Engineer: Which surface does this binder cover? The target is a bacterial DUF433 domain-containing protein, possibly just one domain of it, and the binder is a 71-residue miniprotein.

Target: MLDWSSCTAVERDSKRLSGEWVFQGTRVPVSALFENLEDGAQTAQFLEWFPGVTDKQVRAVLEHAARSLGASQVA

Starting binder: SEEEERRRGMEEARRRIAELERMLEDPNISDSKRIGIRSALRMLDRFLKNPDDDVDVQVGDIRIRIHIPSQ

A model of the two together, with the target as the first chain:
């Protein structure tokens, strides 16, 4: 499981979505982005479907995931 | 009441699910729209499991908004 606590584009609330991480200021789970990408959608399409989510937030989430997977040298 | 609004929201979510499932039966919908409909279905299903969450998703010309007033 990726550690999202250092990603400022997302937040969570234990009372909502079973504590899943969501895009800040929305109820859209971060997992929805990845599910849509797995289905073959582009990020522009994702933004159209979830108008509360911004391009900056999507880019921040993708960057965080890539950094976490490729540079897990933090100690 | 909050309980009545939650019940109303769940009823609307079920109606929207049925509508979206019918749209998926059309073999001529674009791949993009099919993906968007599946995404909306996932959001509605999550709402039904935790009806304290809002739904705000748009698939083409269809905007689905279900809002539960704050407690």
């Amino acid at each position: 499981m990726l550690d999202w606590s250092s990603c400022t584009a997302v937040e969570r609330d234990s009372k909502r979505l079973s504590g899943e991480w969501v895009f800040q200021g929305t109820r859209v789970p971060v997992s929805a982005l990845f599910e849509n990408l797995e289905d073959g959608a582009q990020t522009a399409q994702f933004l159209e479907w979830f108008p509360g989510v911004t391009d900056k937030q999507v880019r921040a989430v993708l960057e965080h995931a890539a950094r976490s997977l490729g540079a897990s040298q933090v100690a | 009441s909050e309980e009545e609004e939650r019940r109303r929201g769940m009823e609307e979510a079920r109606r929207r699910i049925a509508e979206l499932e019918r749209m998926l039966e059309d073999p001529n919908i674009s791949d993009s729209k099919r993906i968007g409909i599946r995404s909306a279905l996932r959001m509605l299903d999550r709402f039904l499991k935790n009806p304290d969450d809002d739904v705000d998703v748009q698939v083409g010309d269809i905007r689905i908004r279900i809002h539960i007033p704050s407690q």

Analyst: It covers a hydrophobic patch made of the target's Pro29, Trp49 and Phe50, along with acidic Glu20, Glu35 and Asp39 and loop residues Leu17 and Arg27. The binder's second helix supplies most contacts, and its first strand makes a backbone hydrogen bond to target Trp49. Nothing here is measured in a lab: structures and outcomes alike are computer predictions. Each variant is compared with the best design so far, the template.

Engineer: What does G36I+R46S do?

Analyst: In the binder's second helix, Gly36 grazes target Trp49, while Arg46 lies against target Leu17 and Pro29 and forms a salt bridge with Glu20. The variant ranks lower. Ile36 reaches target Trp49 and Phe50, but Ser46 only brushes Leu17. Losing the arginine's reach and charge may outweigh the added packing.

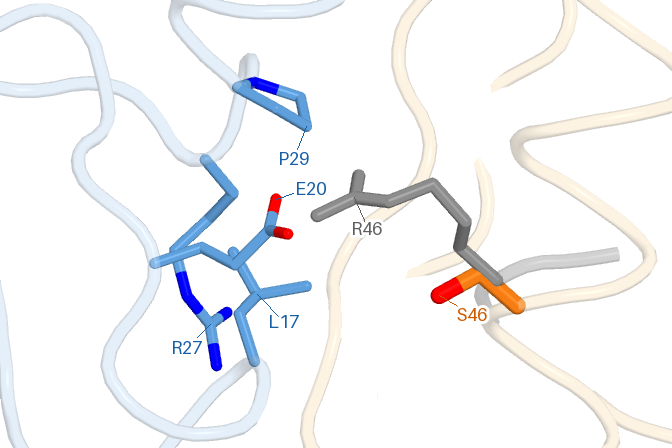
R46S is shown with the old side chain gray, the new one orange, and target Leu17, Glu20, Arg27 and Pro29 blue. Each close-up shows one of several predicted models, with close polar atoms joined by dashes; the text counts only contacts that most of the models share.

Engineer: And I35V+M43L?

Analyst: Binder Ile35 rests on target Asp39, Gly40, Ala41 and Trp49, and binder Met43 on target Pro29 and Phe50. Predicted affinity decreases. No reliable binding arrangement emerges, so it is only a guess that the shorter side chains fill these sites less well.

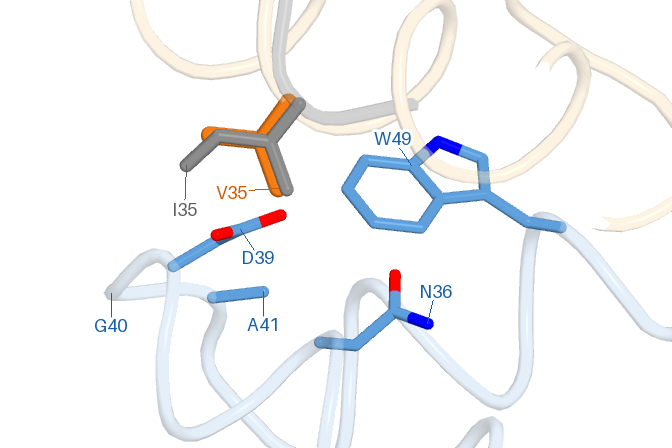
I35V is shown beside target Asp39, Gly40, Ala41 and Trp49.

Engineer: How does N50D+Q58I fare?

Analyst: Asn50, in a binder loop, skims target Leu17 and Ser18, and Gln58 makes the strand's backbone bond to target Trp49. This variant is predicted to bind better and becomes the template. Asp50 hydrogen-bonds to target Ser18, while Ile58 keeps the backbone bond and adds packing against target Pro51. Either the polar bonds or the nonpolar contact with the proline ring could be responsible.

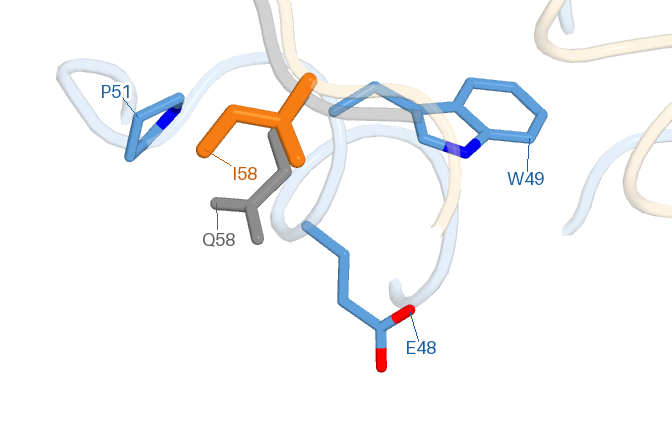
Q58I appears with target Glu48, Trp49 and Pro51.

Engineer: What about I35F+G36L?

Analyst: Binder Ile35 occupies its site between target Asp39 and Trp49, with Gly36 just reaching the tryptophan. The pair is predicted to be harmful. Phe35 keeps the same partners and Leu36 leans on target Trp49, but binder Val57 loses target Trp49 and Phe50 while other contacts form. The extra bulk may shift how the binder sits.

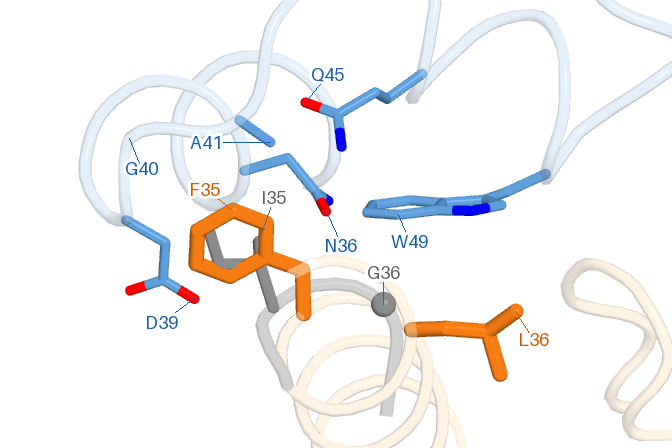
I35F+G36L is drawn near target Asp39, Gly40, Ala41 and Trp49.

Engineer: What happens with R38N+R46Y?

Analyst: In this template, binder Arg38 pairs with target Asp39. Binder Arg46 bridges target Glu20 and Glu35, hydrogen-bonds to Ser31 and touches Pro29. The variant is predicted to bind worse. Asn38 hardly reaches Asp39, and Tyr46 lies against target Leu17, Glu20 and Pro29 without salt bridges. Neutral side chains probably suit this acidic surface less well.

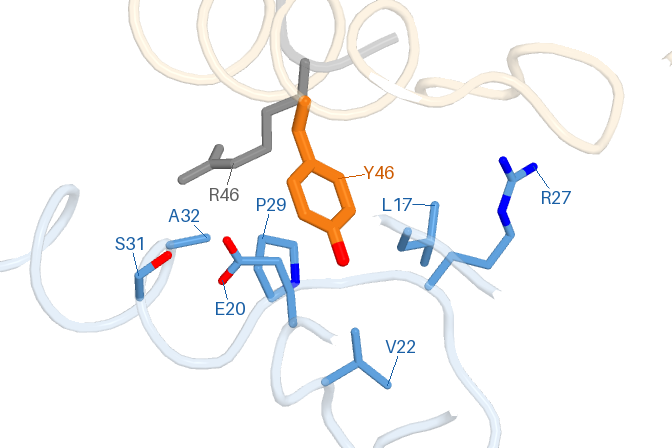
R46Y is shown among target Leu17, Glu20, Pro29 and Ser31.

Engineer: And G36A+R42H?

Analyst: Binder Gly36 lies at the edge of target Trp49, and binder Arg42 forms salt bridges with target Glu35 and Asp39. Predicted affinity decreases sharply, and the binder cannot be placed with confidence. Histidine, shorter and mostly neutral, is unlikely to bridge both acids, though the alanine may contribute too.

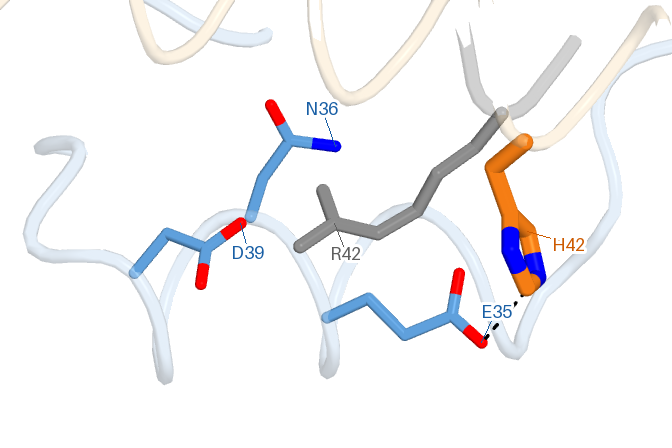
R42H appears beside target Glu35, Asn36 and Asp39.

Engineer: What comes of S32P+D53S+D54G?

Analyst: Binder Ser32 hydrogen-bonds to target Gln45, while loop residues Asp53 and Asp54 contact target Leu17 and Arg27, respectively. The variant ranks higher, and all three replacements carry forward. Ser53 stays on Leu17, Gly54 scarcely meets Arg27, and Pro32 grazes target Gln45 and Trp49. These contacts don't explain the gain; proline and glycine may favor a suitable backbone shape.

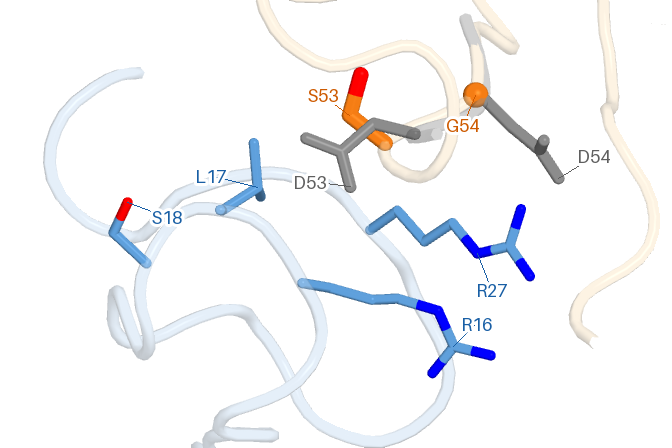
D53S+D54G is drawn with target Arg16, Leu17, Ser18 and Arg27.

Engineer: How about R42M+M43L?

Analyst: Binder Arg42 holds target Glu35 and Asp39, and its neighbor Met43 spans target Pro29 and Phe50. Together the replacements are predicted to be harmful. Met42 trades the salt bridges for contact with Pro29, and Leu43 retains only Phe50. Lost charge is a plausible cause, but neither replacement is isolated.

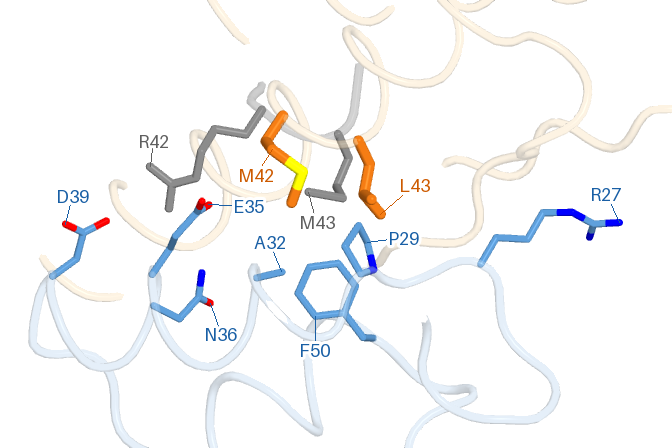
R42M+M43L is shown with target Pro29, Glu35, Asp39 and Phe50.

Engineer: What does P32E+S53D+I58Q do?

Analyst: Binder Pro32 lightly touches target Gln45 and Trp49, Ser53 rests on target Leu17, and Ile58 engages target Trp49 and Pro51. This variant ranks lower. Asp53 gains salt bridges with target Arg16 and Arg27, and Glu32 hydrogen-bonds to Gln45. However, Glu32 also approaches the like charge of target Glu48, and Gln58 loses Pro51. Those costs may exceed the benefit of the new polar contacts.

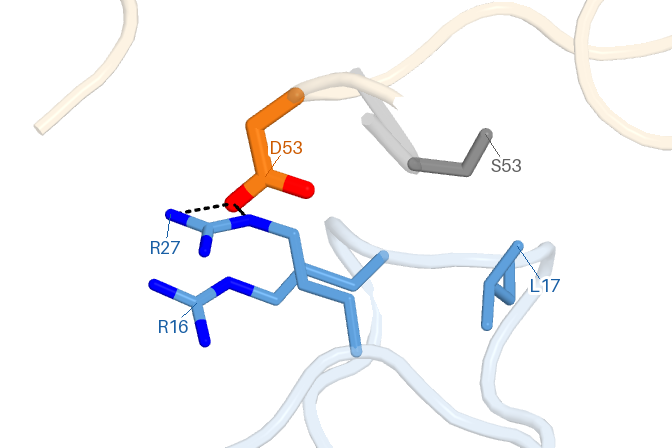
S53D appears near target Arg16, Leu17 and Arg27.

Engineer: And R38H+H67D?

Analyst: Binder Arg38 only brushes target Asp39 in this template, and binder His67 has no lasting contact. Predicted affinity is essentially unchanged, so the template stays. Neither new residue engages the target, which suggests that Arg38 contributes little here.

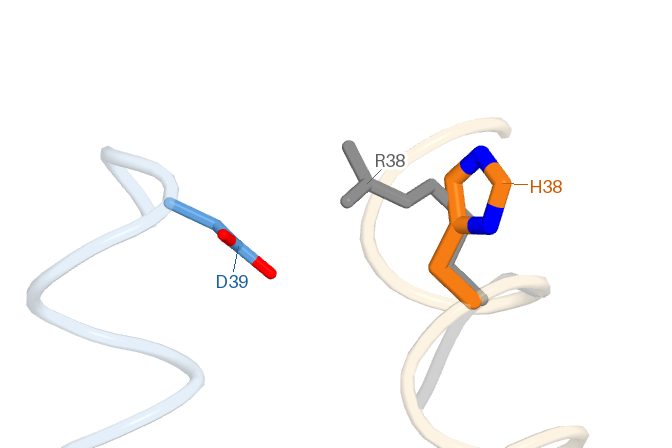
R38H is drawn beside target Asp39.

Engineer: What about E21R+M43R?

Analyst: Glu21, in the binder's first helix, has no stable target partner, while Met43 sits on target Pro29 and Phe50. Predicted affinity increases, making this the template. Arg21 remains unengaged. Arg43 keeps Phe50 and hydrogen-bonds to the backbone of target Arg27, and binder Arg42 gains a bond to target Asn36. Arginine may suit position 43 because its long stem packs while its tip donates hydrogen bonds, though the pair's added positive charge could also help.

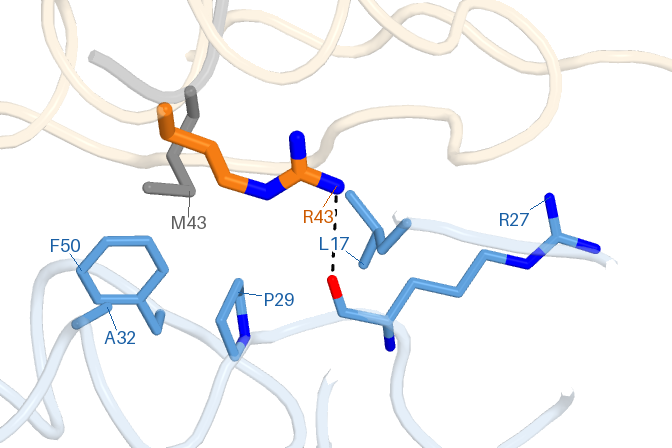
M43R is shown with target Arg27, Pro29 and Phe50.

Engineer: How does I37L+I58K+I66L fare?

Analyst: Of these binder isoleucines, only Ile58 steadily contacts the target, at Trp49 and Pro51. The variant ranks far lower. Lys58 keeps the backbone bond but loses Pro51, and neither leucine engages the target. Poorer packing at 58 is a likely reason, although the leucines could alter the binder's own fold.

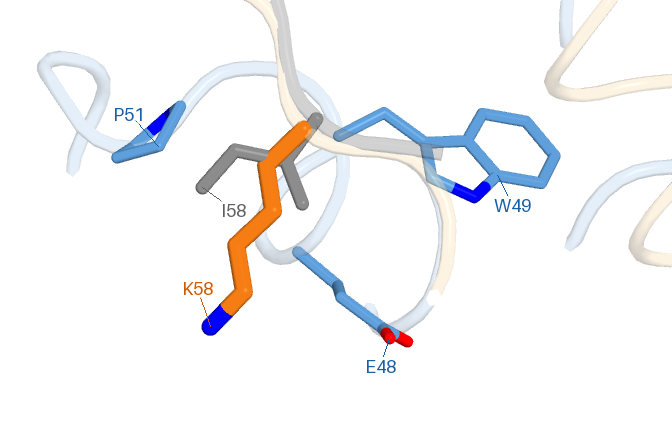
I58K appears with target Glu48, Trp49 and Pro51.

Engineer: What does E2Q do?

Analyst: Glu2, in the binder's first helix, makes no consistent target contact. The replacement is predicted to be helpful and joins the template. Gln2 makes none either, so contacts offer no explanation. Removing a negative charge might ease the approach to an acidic surface.

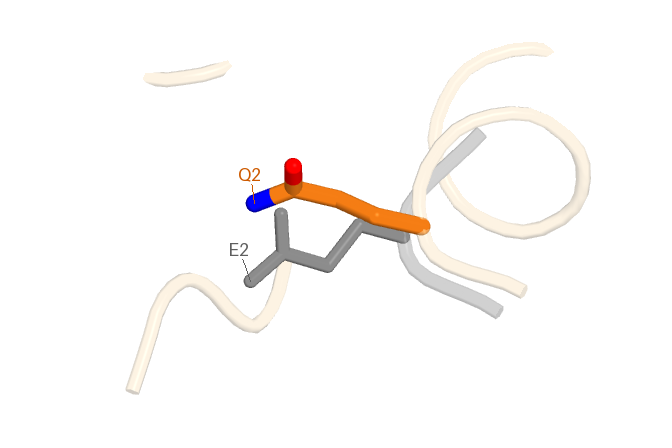
E2Q is shown with no target residue near enough to draw.

Engineer: And R43M+G60P+S70G?

Analyst: Binder Arg43 touches target Phe50 and the Arg27 backbone, while binder loop residues Gly60 and Ser70 have no regular partners. The variant is predicted to bind much worse. Met43 returns to target Pro29 and Phe50 without the hydrogen bond, Pro60 skims target Trp49, and Gly70 stays free. The lost bond or a stiffened loop could each matter.

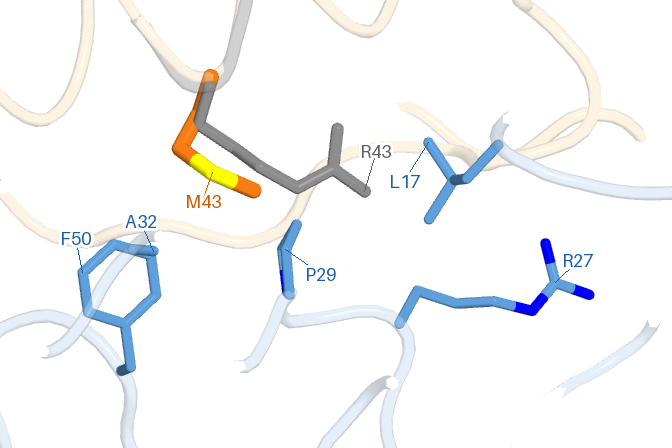
R43M is drawn among target Arg27, Pro29 and Phe50.

Engineer: What about I58K alone?

Analyst: Binder Ile58 bonds to the backbone of target Trp49 and lies against Pro51. Predicted affinity decreases steeply. Lys58 retains both contacts, but binder Ile35 loses target Ala41 and binder Arg42 loses target Asn36. A branched, nonpolar side chain may seat the strand better than flexible, charged lysine. This replacement alone could account for the drop seen alongside the two leucines.

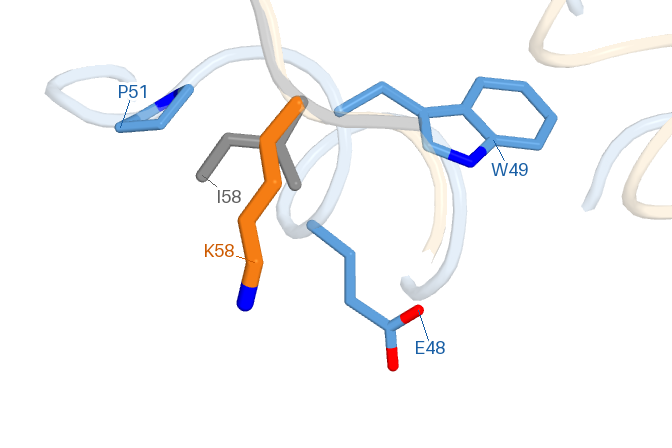
I58K is shown beside target Glu48, Trp49 and Pro51.

Engineer: And G60P alone?

Analyst: Binder Gly60 has no persistent target contact. The variant ranks much lower. Pro60 has none either, and binder Ile58 even gains packing against target Trp49, so contacts don't account for the drop. Proline probably restricts a backbone shape that the loop needs.

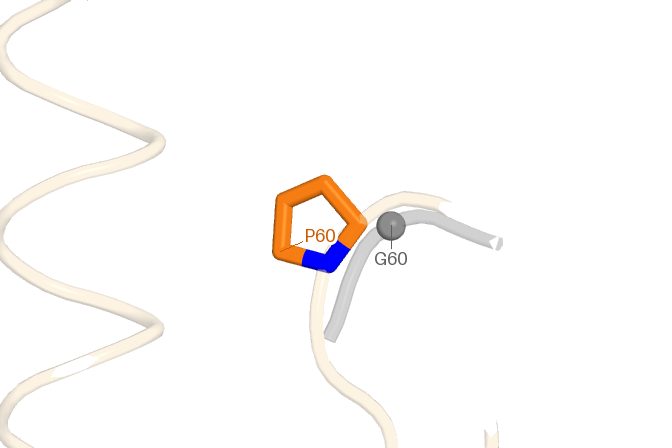
G60P appears with no target residue close enough to draw.

Engineer: Which design ranks highest overall?

Analyst: The template carrying E2Q+E21R+S32P+M43R+N50D+D53S+D54G+Q58I. It is predicted to bind far better than the starting design, with a confidently modelled interface.

Final binder: SQEEERRRGMEEARRRIAELRRMLEDPNISDPKRIGIRSALRRLDRFLKDPDSGVDVIVGDIRIRIHIPSQ

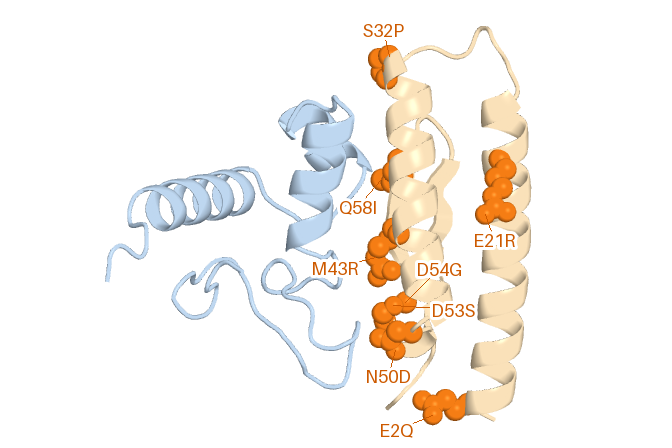
The final complex has the target pale blue, the binder pale orange and the side chains that differ from the start as orange spheres.

Engineer: So what does this target want from a binder?

Analyst: The predictions favor a helix that combines fitted packing with long, positive side chains. Binder Ile35 fits beside target Trp49, and binder Ser39 hydrogen-bonds to target Asn36. Arginines at 42 and 46 cover target Glu20, Glu35 and Asp39 between them, while one at 43 links target Phe50 to the Arg27 backbone.

On the strand, they favor nonpolar residues: Val57 against target Phe50, and Ile58 against target Pro51 with its backbone bonded to Trp49. In the binder's loop, Asp50 and Ser53 meet target Leu17. Less negative charge on the first helix also appears useful.

The clearest things to avoid are lysine at 58 and proline at 60, each predicted to be very harmful alone. Enlarging binder Gly36, resizing Ile35, placing leucine at 43, and removing Arg42 or Arg46 also look unfavorable, though that evidence comes only from combined replacements.